# Fitting an antibody to a DUF433 protein

How do you grip a surface that mixes flexible loops, hydrophobic side chains and arginines? That was the chemical problem posed by this DUF433 domain-containing protein from Rhodobacterales. Loops offer backbone hydrogen bonds but are hard to hold still, and arginine pairs a charged tip with a greasy stem.

The target sequence: MTATAHIDDLTVNEAAHLAGVSVRKVEKSCEEGIVHKKKYTGYLVKREVFHVPAETVVYTAALKNCANISPNKTFKKRLWRFLRTSRGLGGSFGVADLGEGLLLNLDAIAGTEWSHARSYLAAKNKYLTSDPEILGGEPIIKGTRITCRSVKGRVDAGDTLNDLVEDYDGEIPKEVFEVALTYANSHPVRGRPGAGKPWR

The starting antibody Fv: VH: QVHLEESGGGLVKPGGSLRLSCVASGFTFSEYIMSWIRQAPGKGLEWLSYIQPLGYPISNADSMKGRFTISRDNARSSLYLQVHSLRVEDTAVYYCARLAFKEDTGAQVFDHWGQGTLVTVSS VL: QSALTQPPSASGTPGQRVTISCSGSSSNIGSYPVHWYQQLPGTAPKLLIYSNNKRPSGVPDRFSGSRSGTSASLAISGLRSEDEADYYCAALDFVTWYDVFGTGTKVTVL

Predicted complex (target, then binder):
């Protein structure tokens, strides 16, 4: 029964990438006791890793984009509570009332990051999968053997996403390659060759 | 005790307008997302609109855009739905509901509903 | 805008187990937890199950829920006459970012 996380959870790496912050900044938010994390095996990552709610993208992006302000922990907790209780209905968080006359316009300061996070979650669920019988469980585009890592490899080598669309005769929409690239960028390969999953 | 009470329904001719109200008690109204949900006779539930604690942003079902306006008055602990250009198919019981955050799972659910107010659109 | 599909009716005798299915798509049940609402005759809906299988305070443990793939199920064990009601599933849909309700199932106790 349910180890089913809410599907709108992100790995710590995904949240950091989508927010444009370091993984360390997401981890620090958890260490401060503000963002709550859970450890479990997702459908693309074959081991237990920490996940955070998708609102973490907005939280960390907002703090990044307020770089000239050092909010205390009380305001950080109020911000986090607002994000968790508002749901981002209709794709927007609006304005957080952080008390003491402080209003934070989340749409202005992190609306782009939230829009990207929502689109990524939708596309990831729809288009990406892993199967232990296919390439050792490496994340792939559903219905293909195209790995997220290979999409990143093509782009790192100078190809555009339109080049990838053309190479597959338009049968795979650009949106699908975009999500595969975003996934790969948020999960860079750093391990030694060895037991398990040697990827070239 | 959380209580929500709707009012403002009634019989109205096609093309008419009504303002539905919902008075809240037993909780801090200004801290909650509020919603209108309707149910046509013998039919299922249809979500209409959400309104955030500050009165915006507002989210509406696509079928309601341009004819329905949700608003709130936090000083009076009241939620409103202004309905315009009413059609026979708008005949329904209209429910006020509170959207609440569940701490244990992070889900948001309609945890309290009013008893509804009936709108009948008939020639 | 899609609704979640439920059978229109289900029935049982007192003491039996009744299950109610709820079928959606990858954009709703496949992505988000399912909630269940009970509507007794002539009354407003009330929250019965949240987050697939959690019971609010006051809901008896003979009500249970599950989610798998793009489908969900509500089970009523030990059916009682007061369980005669309409039951609705609901979930968030990531295309619209608002809740969709199921078509409803009328449970009749024979």
């Amino acid at each position: 029964m349910t180890a089913t996380a809410h599907i709108d959870d992100l790995t710590v790496n995904e949240a950091a990438h989508l927010a444009g912050v370091s993984v360390r900044k997401v981890e620090k938010s958890c260490e401060e006791g503000i963002v709550h994390k859970k450890k479990y095996t997702g459908y693309l990552v074959k081991r237990e890793v920490f996940h955070v709610p998708a609102e973490t993208v907005v939280y960390t992006a907002a703090l990044k984009n307020c770089a000239n302000i050092s909010p205390n922990k009380t305001f950080k907790k109020r911000l986090w509570r607002f994000l968790r209780t508002s749901r981002g209905l209709g794709g927007s968080f609006g304005v957080a009332d952080l008390g003491e006359g402080l209003l934070l316009n989340l749409d202005a300061i992190a609306g782009t990051e939230w829009s990207h996070a929502r689109s990524y979650l939708a596309a990831k669920n729809k288009y990406l999968t892993s199967d232990p019988e296919i390439l050792g469980g490496e994340p792939i585009i559903k219905g293909t053997r195209i790995t997220c890592r290979s999409v990143k490899g093509r782009v790192d080598a100078g190809d555009t996403l339109n080049d990838l669309v053309e190479d597959y005769d338009g049968e795979i929409p650009k949106e699908v390659f975009e999500v595969a690239l975003t996934y790969a960028n948020s999960h860079p390969v750093r391990g030694r060759p060895g037991a398990g999953k040697p990827w070239r | 005790q959380v209580h929500l009470e709707e009012s403002g329904g009634g019989l109205v001719k096609p093309g008419g307008s009504l303002r539905l109200s919902c008075v809240a008690s037993g909780f801090t109204f200004s801290e909650y997302i509020m919603s209108w949900i309707r149910q046509a006779p013998g039919k299922g539930l249809e979500w209409l609109s959400y309104i955030q604690p500050l009165g915006y942003p507002i989210s509406n079902a696509d079928s309601m855009k341009g004819r329905f306006t949700i608003s709130r008055d936090n000083a009076r602990s009241s939620l409103y739905l202004q309905v315009h250009s009413l059609r026979v198919e708008d005949t329904a019981v209209y429910y006020c509901a509170r959207l609440a955050f569940k701490e244990d799972t992070g889900a948001q659910v309609f945890d309290h509903w009013g008893q509804g107010t009936l709108v009948t659109v008939s020639s | 805008q899609s609704a979640l599909t439920q059978p229109p009716s289900a029935s049982g005798t007192p003491g039996q187990r009744v299950t109610i299915s709820c079928s959606g798509s990858s954009s709703n049940i496949g992505s988000y937890p399912v909630h269940w609402y009970q509507q007794l005759p002539g009354t407003a809906p009330k929250l019965l199950i949240y987050s697939n299988n959690k019971r609010p305070s006051g809901v008896p443990d003979r009500f249970s829920g599950s989610r798998s793939g793009t489908s969900a199920s509500l089970a009523i064990s030990g059916l009682r006459s007061e369980d005669e009601a309409d039951y609705y599933c609901a979930a968030l849909d990531f295309v619209t970012w608002y809740d969709v309700f199921g078509t409803g199932t009328k449970v009749t106790v024979l």

Every structure and binding verdict here came from prediction, and nothing was measured. HC and LC mark the antibody's heavy and light chains, numbered sequentially along each, and residues without those labels belong to the target. Each candidate was compared with the parent sequence, meaning the best design up to that point.

## HC Y56T and LC L92F

At the outset, HC Y56 rested against target V95, while LC L92 only grazed R87. The candidate bearing HC Y56T and LC L92F was predicted to stick far better than the start, and it became the parent sequence.

HC T56 made no lasting contact, but LC F92 lay against both R87 and L89. Nearby, LC W97 gained hydrogen bonds to the backbone of R87 and G88. The broad phenyl ring plausibly filled out this patch, although the two substitutions were never separated.

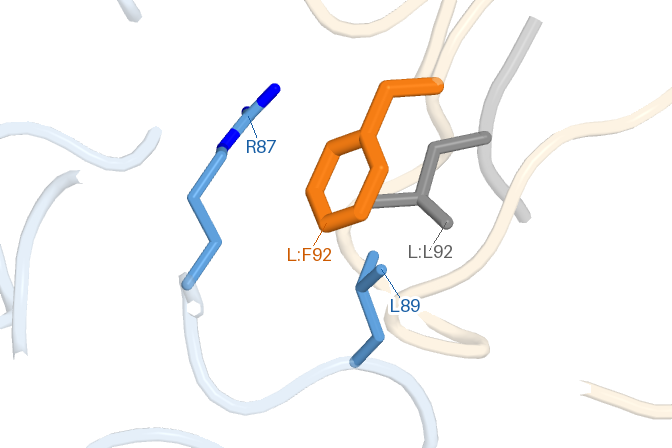
LC L92F beside target R87 and L89, with the old side chain gray, the new one orange and target residues blue. Throughout, dashed lines are the polar contacts of just the one model drawn; the text follows the consensus of the predictions, so the two can differ.

## HC Q52E

HC Q52, in CDR-H2, hydrogen-bonded to target S86. As a result of HC Q52E, much of the predicted affinity was lost, and we kept the parent.

No reliable pose emerged. Glutamate has nearly the shape of glutamine, but it cannot donate a hydrogen bond, and its charge may have been costly to bury.

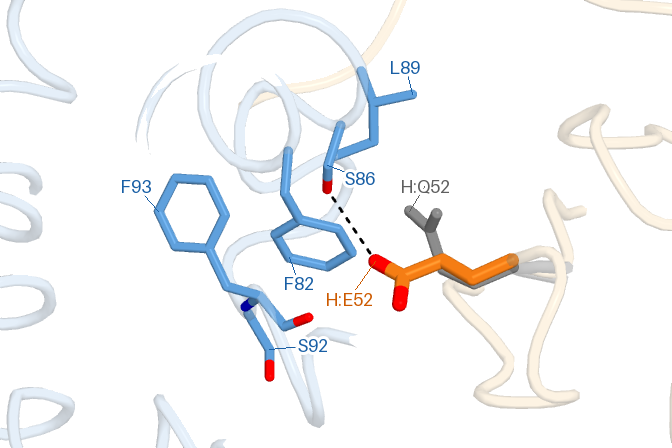
HC Q52E with target F82, S86, L89, S92 and F93.

## HC L99Y and LC F92Y

HC L99 brushed target L89, and LC F92 sat against R87 and L89. Here was the takeaway for tyrosine at both positions: predicted binding deteriorated, so neither was kept.

Both tyrosines touched L89, and LC Y92 hydrogen-bonded to the R87 backbone. Meanwhile, LC W97 lost its bonds to R87 and G88. The new hydroxyl may have competed with the tryptophan, or the rings may have crowded the loop.

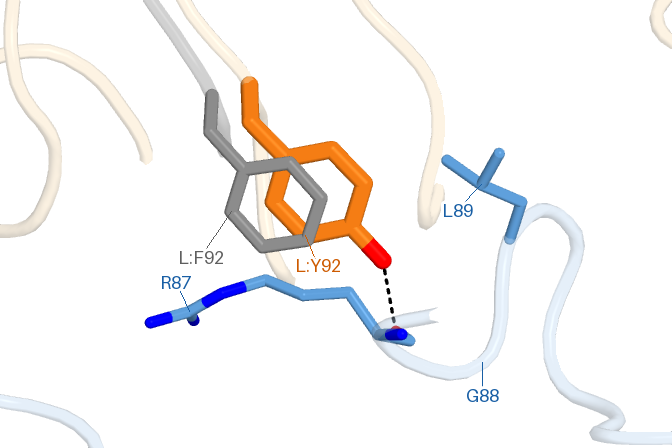
LC F92Y with target R87, G88 and L89.

## LC S31R

LC S31, in CDR-L1, skimmed target A5, H6 and I7. In the LC S31R mutant, computed binding was essentially preserved, and the parent stayed.

The arginine reached Y43, formed a salt bridge with D9 and made a backbone-to-backbone hydrogen bond with I7. Why no gain? Perhaps an ion pair at the rim only repaid the cost of shedding water and immobilizing a long side chain.

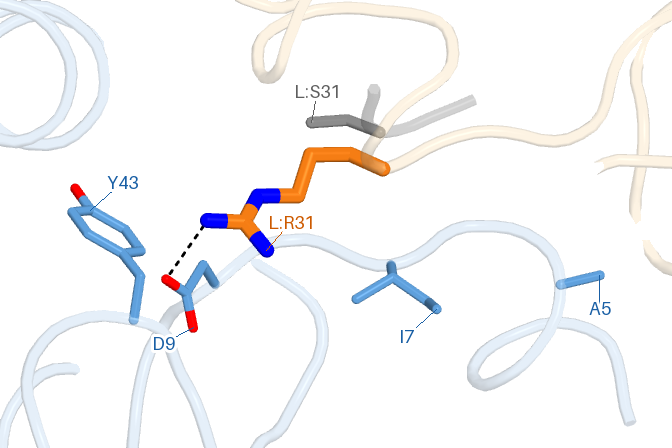
LC S31R with target A5, I7, D9 and Y43.

## HC L99G and LC S31N

HC L99 made only glancing contact with L89, as LC S31 did with A5 through I7. Bearing HC L99G and LC S31N, the candidate was predicted to bind with about the same strength, and it was set aside.

The glycine had no stable contact, while the asparagine leaned on H6 and bonded to I7 through its backbone. Unless the effects cancelled, the leucine side chain had contributed little.

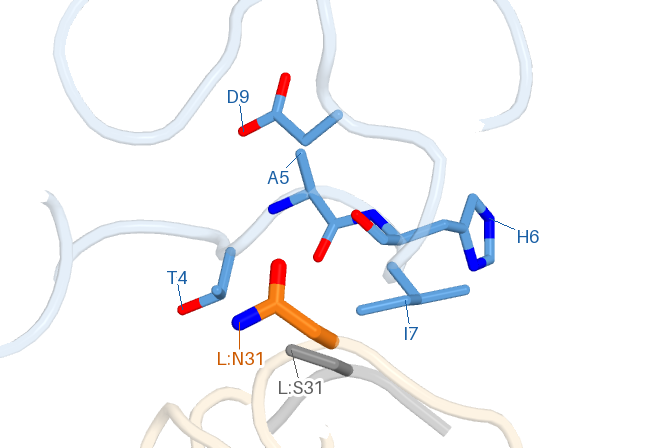
LC S31N with target T4, A5, H6, I7 and D9.

## LC F94W and LC Y98F

In CDR-L3, LC F94 lay against target L121 and N125, and LC Y98 had no consistent target contact. With LC F94W and LC Y98F, the candidate badly underperformed the parent in predicted binding and was dropped.

LC W94 touched A122 and N125, and LC F98 still held nothing. However, LC F92 let go of L89, and LC W97 of L121. The larger ring may have displaced the loop, or the missing hydroxyl may have mattered to its shape.

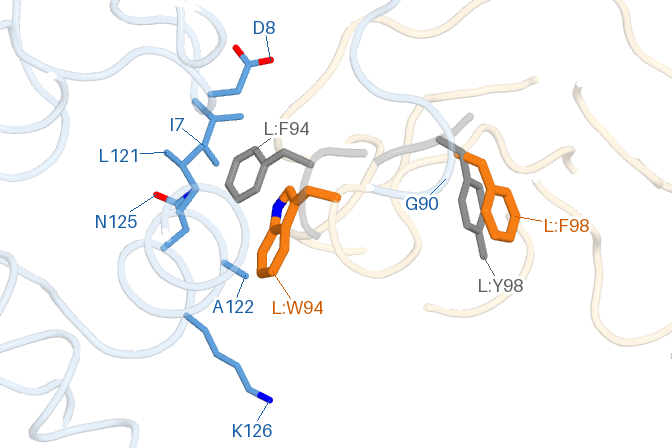
LC F94W and LC Y98F with target residues including L121, A122 and N125.

## LC S31L and LC W97L

LC S31 lightly touched A5 through I7. LC W97 nestled among G88, L89, G91, W114, R118 and L121, and hydrogen-bonded to the backbone of R87, G88 and G90. The candidate with leucine at both positions was predicted to stick far worse, leaving the parent in place.

It found no convincing pose. Losing the tryptophan was the likelier cause, since leucine lacks both its broad face and its ring NH, though LC L31 may have contributed.

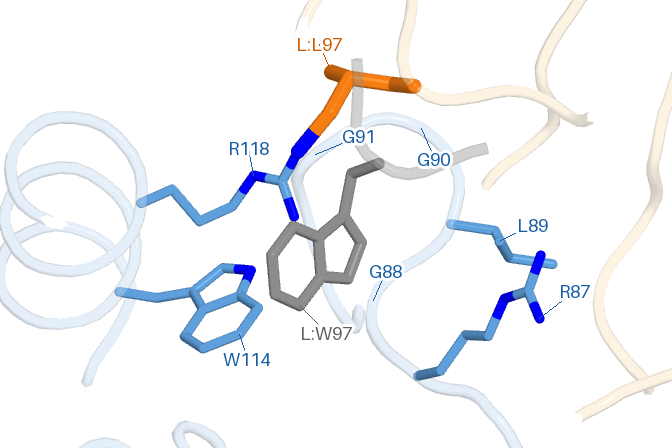
LC W97L with target R87 through G91, W114 and R118.

## LC N52T

LC N52, in CDR-L2, just reached target M1. With LC N52T, predicted affinity was gained, and this became the parent sequence.

The threonine had no persistent target contact. Elsewhere, HC F101 settled against R84, while LC W97 lost its G88 bond and its contact with L121. These shifts did not readily explain the gain.

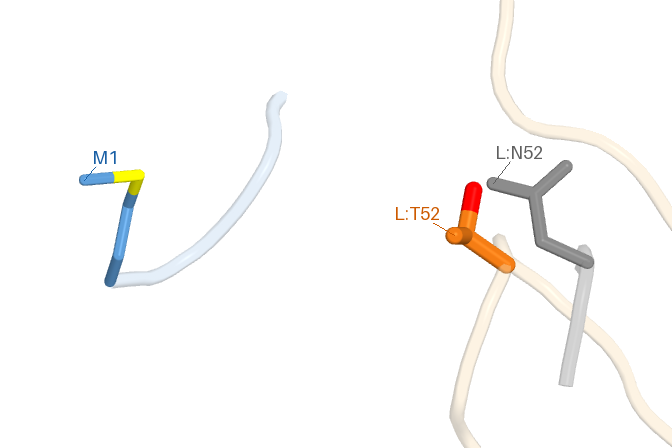
LC N52T near target M1.

## HC I58Y and HC L99V

HC I58 grazed target G90, and HC L99 grazed L89. The takeaway for HC I58Y with HC L99V was that predicted binding deteriorated sharply, so both were discarded.

Neither new residue held the target, and HC Q52 lost a hydrogen bond to the S86 backbone. Since glycine had been tolerated at HC 99, lost bulk there seemed an unlikely cause. The tyrosine or the branched valine may have distorted its surroundings.

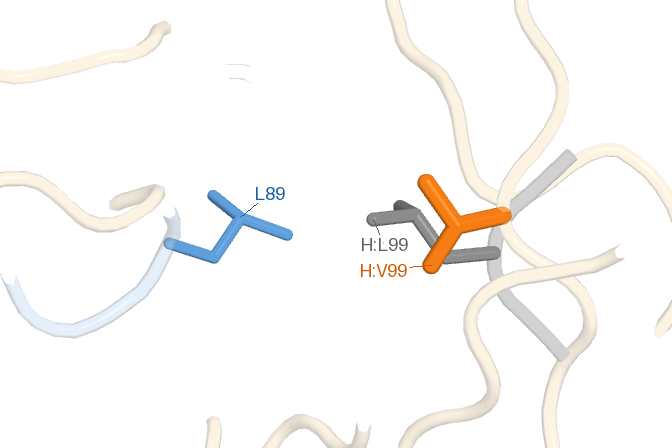
HC L99V near target L89.

## HC Y50R and LC S27G

HC Y50 pressed against target L89, and LC S27 brushed N125. In the mutant with HC Y50R and LC S27G, computed binding was diminished, and the parent stood.

The arginine still touched L89, the glycine lost contact, and the pose shifted. Hydrogen bonds from HC Q52 to the S86 backbone and from LC S26 to N125 disappeared. A charge beside leucine was probably unwelcome, and glycine may have loosened CDR-L1.

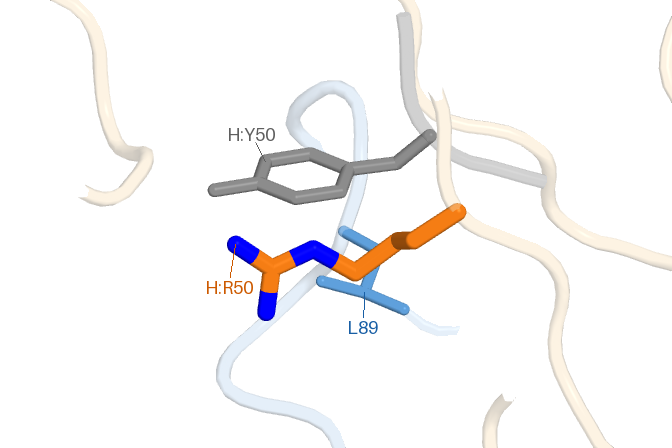
HC Y50R beside target L89.

## HC F101Y and LC F92I

HC F101 covered target R84 and T85, while LC F92 spanned R87 and L89. Bearing HC F101Y and LC F92I, the candidate was predicted to bind much less strongly, and it went no further.

The tyrosine added a hydrogen bond to R84, but the isoleucine reached only R87. The pose moved, and HC Q52 lost its bonds to S86. Removing the ring beside L89 was a plausible cause, though it was not tested alone.

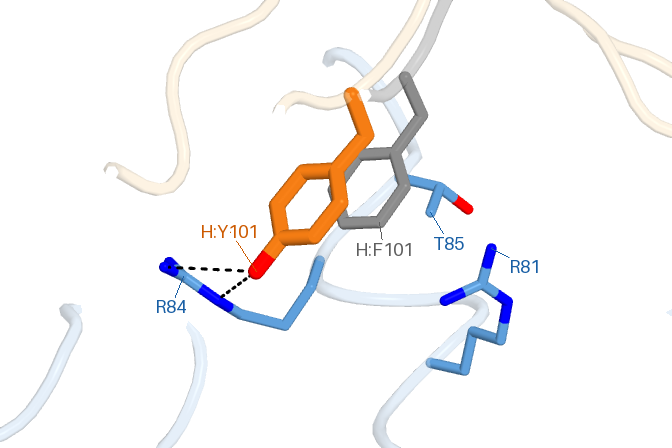
HC F101Y with target R81, R84 and T85.

## HC T105S and LC F94L

HC T105 skimmed target T4 and A5, and LC F94 now contacted D8, L121, A122 and N125. With HC T105S and LC F94L, the candidate outperformed the parent in predicted binding and replaced it.

The serine had no steady partner, and the leucine kept A122 and N125. LC W97 regained L121 and a backbone bond with G90, and the LC S26 backbone bonded to N125. A smaller residue at LC 94 may have let the loop settle, consistent with the tryptophan result, but the serine could share the credit.

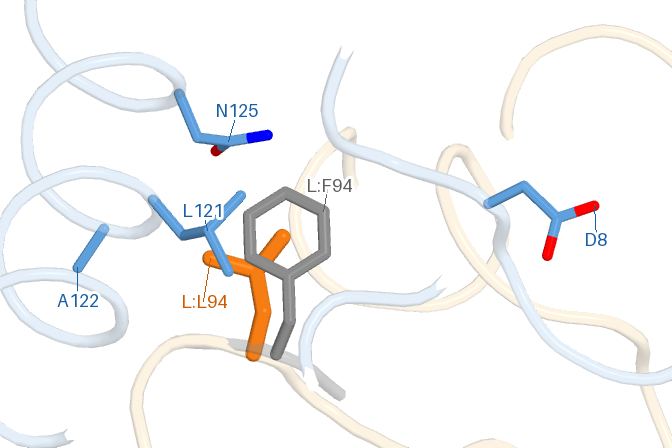
LC F94L with target D8, L121, A122 and N125.

## HC F101Y and HC G106Y

In CDR-H3, HC F101 lay on target R84 and T85, and HC G106 just met R84. The candidate with tyrosine at both positions was predicted to stick about as well as the parent, which we retained.

HC Y101 extended to R81, while HC Y106 touched H36 and bonded to R84 through its backbone. The added contacts apparently bought little. Still, tyrosine seemed tolerable at HC 101, pointing to LC F92I as the earlier problem.

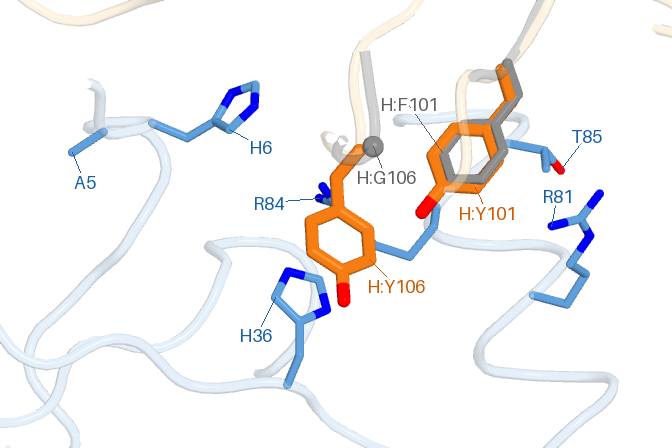
HC F101Y and HC G106Y with target residues including H36, R81, R84 and T85.

## LC S27T

LC S27 sat at the edge of target N125. As a result of LC S27T, predicted affinity was lost, and serine stayed.

The threonine made the same faint contact. LC L94 gained L121, while HC I33 lost S86. The contacts offered no clear explanation, though serine may suit this loop's shape better than either threonine or glycine.

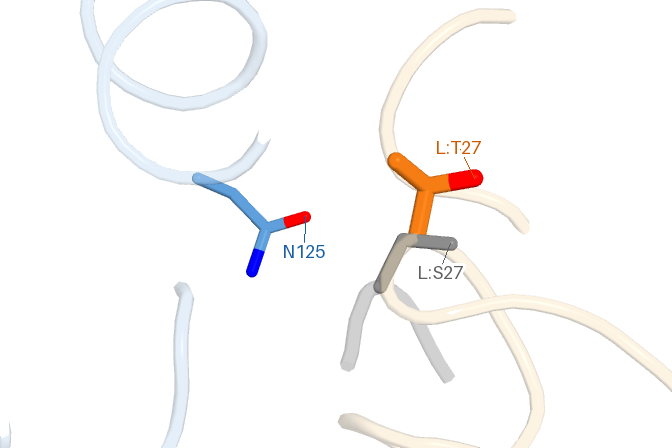
LC S27T near target N125.

## HC Q108N and LC S31G

HC Q108 hydrogen-bonded to the backbone of target T85, and LC S31 rested on I7. Here was the takeaway for HC Q108N with LC S31G: predicted binding improved, giving a new parent sequence.

The shorter amide kept the T85 bond, and the glycine paired backbones with I7. HC D104 and HC S105 gained backbone hydrogen bonds to T4 and H6. The I7 bond had also appeared with arginine and asparagine without benefit, so a closer fit between CDR-H3 and the target's N-terminus seemed the better explanation. Neither substitution was isolated.

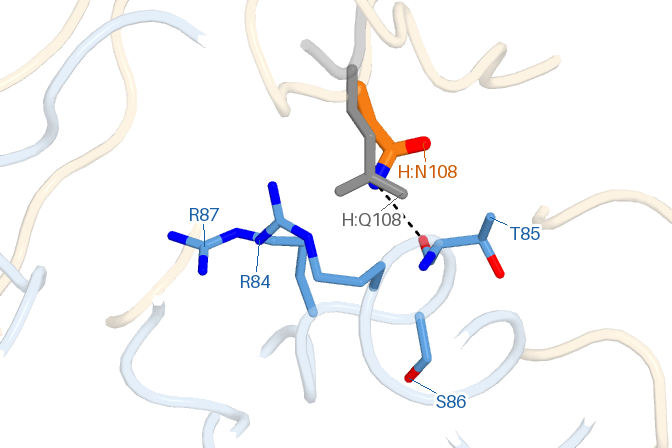
HC Q108N with target R84, T85, S86 and R87.

## HC Q52H and HC S105H

HC Q52 touched and hydrogen-bonded to target S86, and the HC S105 backbone bonded to H6. In the double histidine mutant, computed binding was diminished, and we kept the parent.

HC H52 contacted F82 and L89 in place of S86, while HC H105 preserved the H6 bond. HC D104 lost its bonds to T4, and LC W97 its bond to R87. As with glutamate, replacing the glutamine may have removed a well-placed polar link, though added bulk in CDR-H3 could also have hurt.

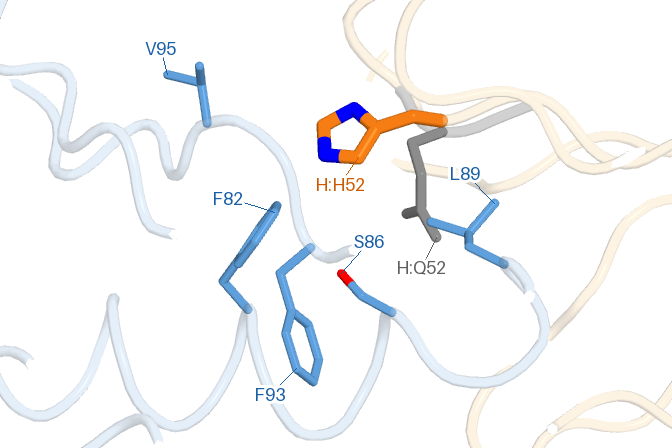
HC Q52H with target F82, S86, L89, F93 and V95.

## What this target wants

The best design carried HC Y56T, T105S and Q108N, together with LC S31G, N52T, L92F and F94L. It was predicted to bind far better than the start, with a confidently modelled interface.

Its sequence: VH: QVHLEESGGGLVKPGGSLRLSCVASGFTFSEYIMSWIRQAPGKGLEWLSYIQPLGTPISNADSMKGRFTISRDNARSSLYLQVHSLRVEDTAVYYCARLAFKEDSGANVFDHWGQGTLVTVSS VL: QSALTQPPSASGTPGQRVTISCSGSSSNIGGYPVHWYQQLPGTAPKLLIYSTNKRPSGVPDRFSGSRSGTSASLAISGLRSEDEADYYCAAFDLVTWYDVFGTGTKVTVL

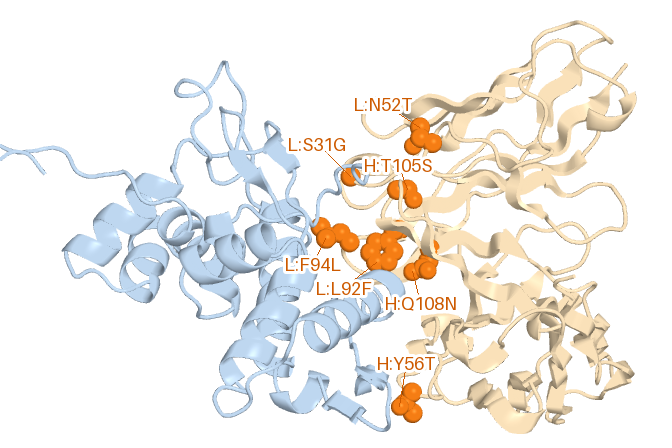
The final complex, with the target pale blue, the binder pale orange and the side chains changed from the start as orange spheres.

The predictions favored aromatic side chains around the target loop from R87 to G91: tryptophan at LC 97, phenylalanine at LC 92 and tyrosine at HC 50. Beside them, they favored neutral amides, with HC Q52 bonding to S86 and HC N108 to the T85 backbone. HC F101 covered R84 and T85, and HC E103 paired with R81, though that salt bridge was never tested.

Toward the target's N-terminus, the favored design used backbone hydrogen bonds from HC D104 and the small HC S105 and LC G31. Near N125, it used a modest hydrophobe, LC L94, and serines at LC 26 and 27.

The predictions argued against charge at HC 50 or 52, replacing the LC 92 or 97 rings, and enlarging LC 94, although most of that evidence came from paired substitutions. Extra contacts at the rim brought no computed gain by themselves, and candidates that disturbed the hold on S86 through L89 usually fared worse.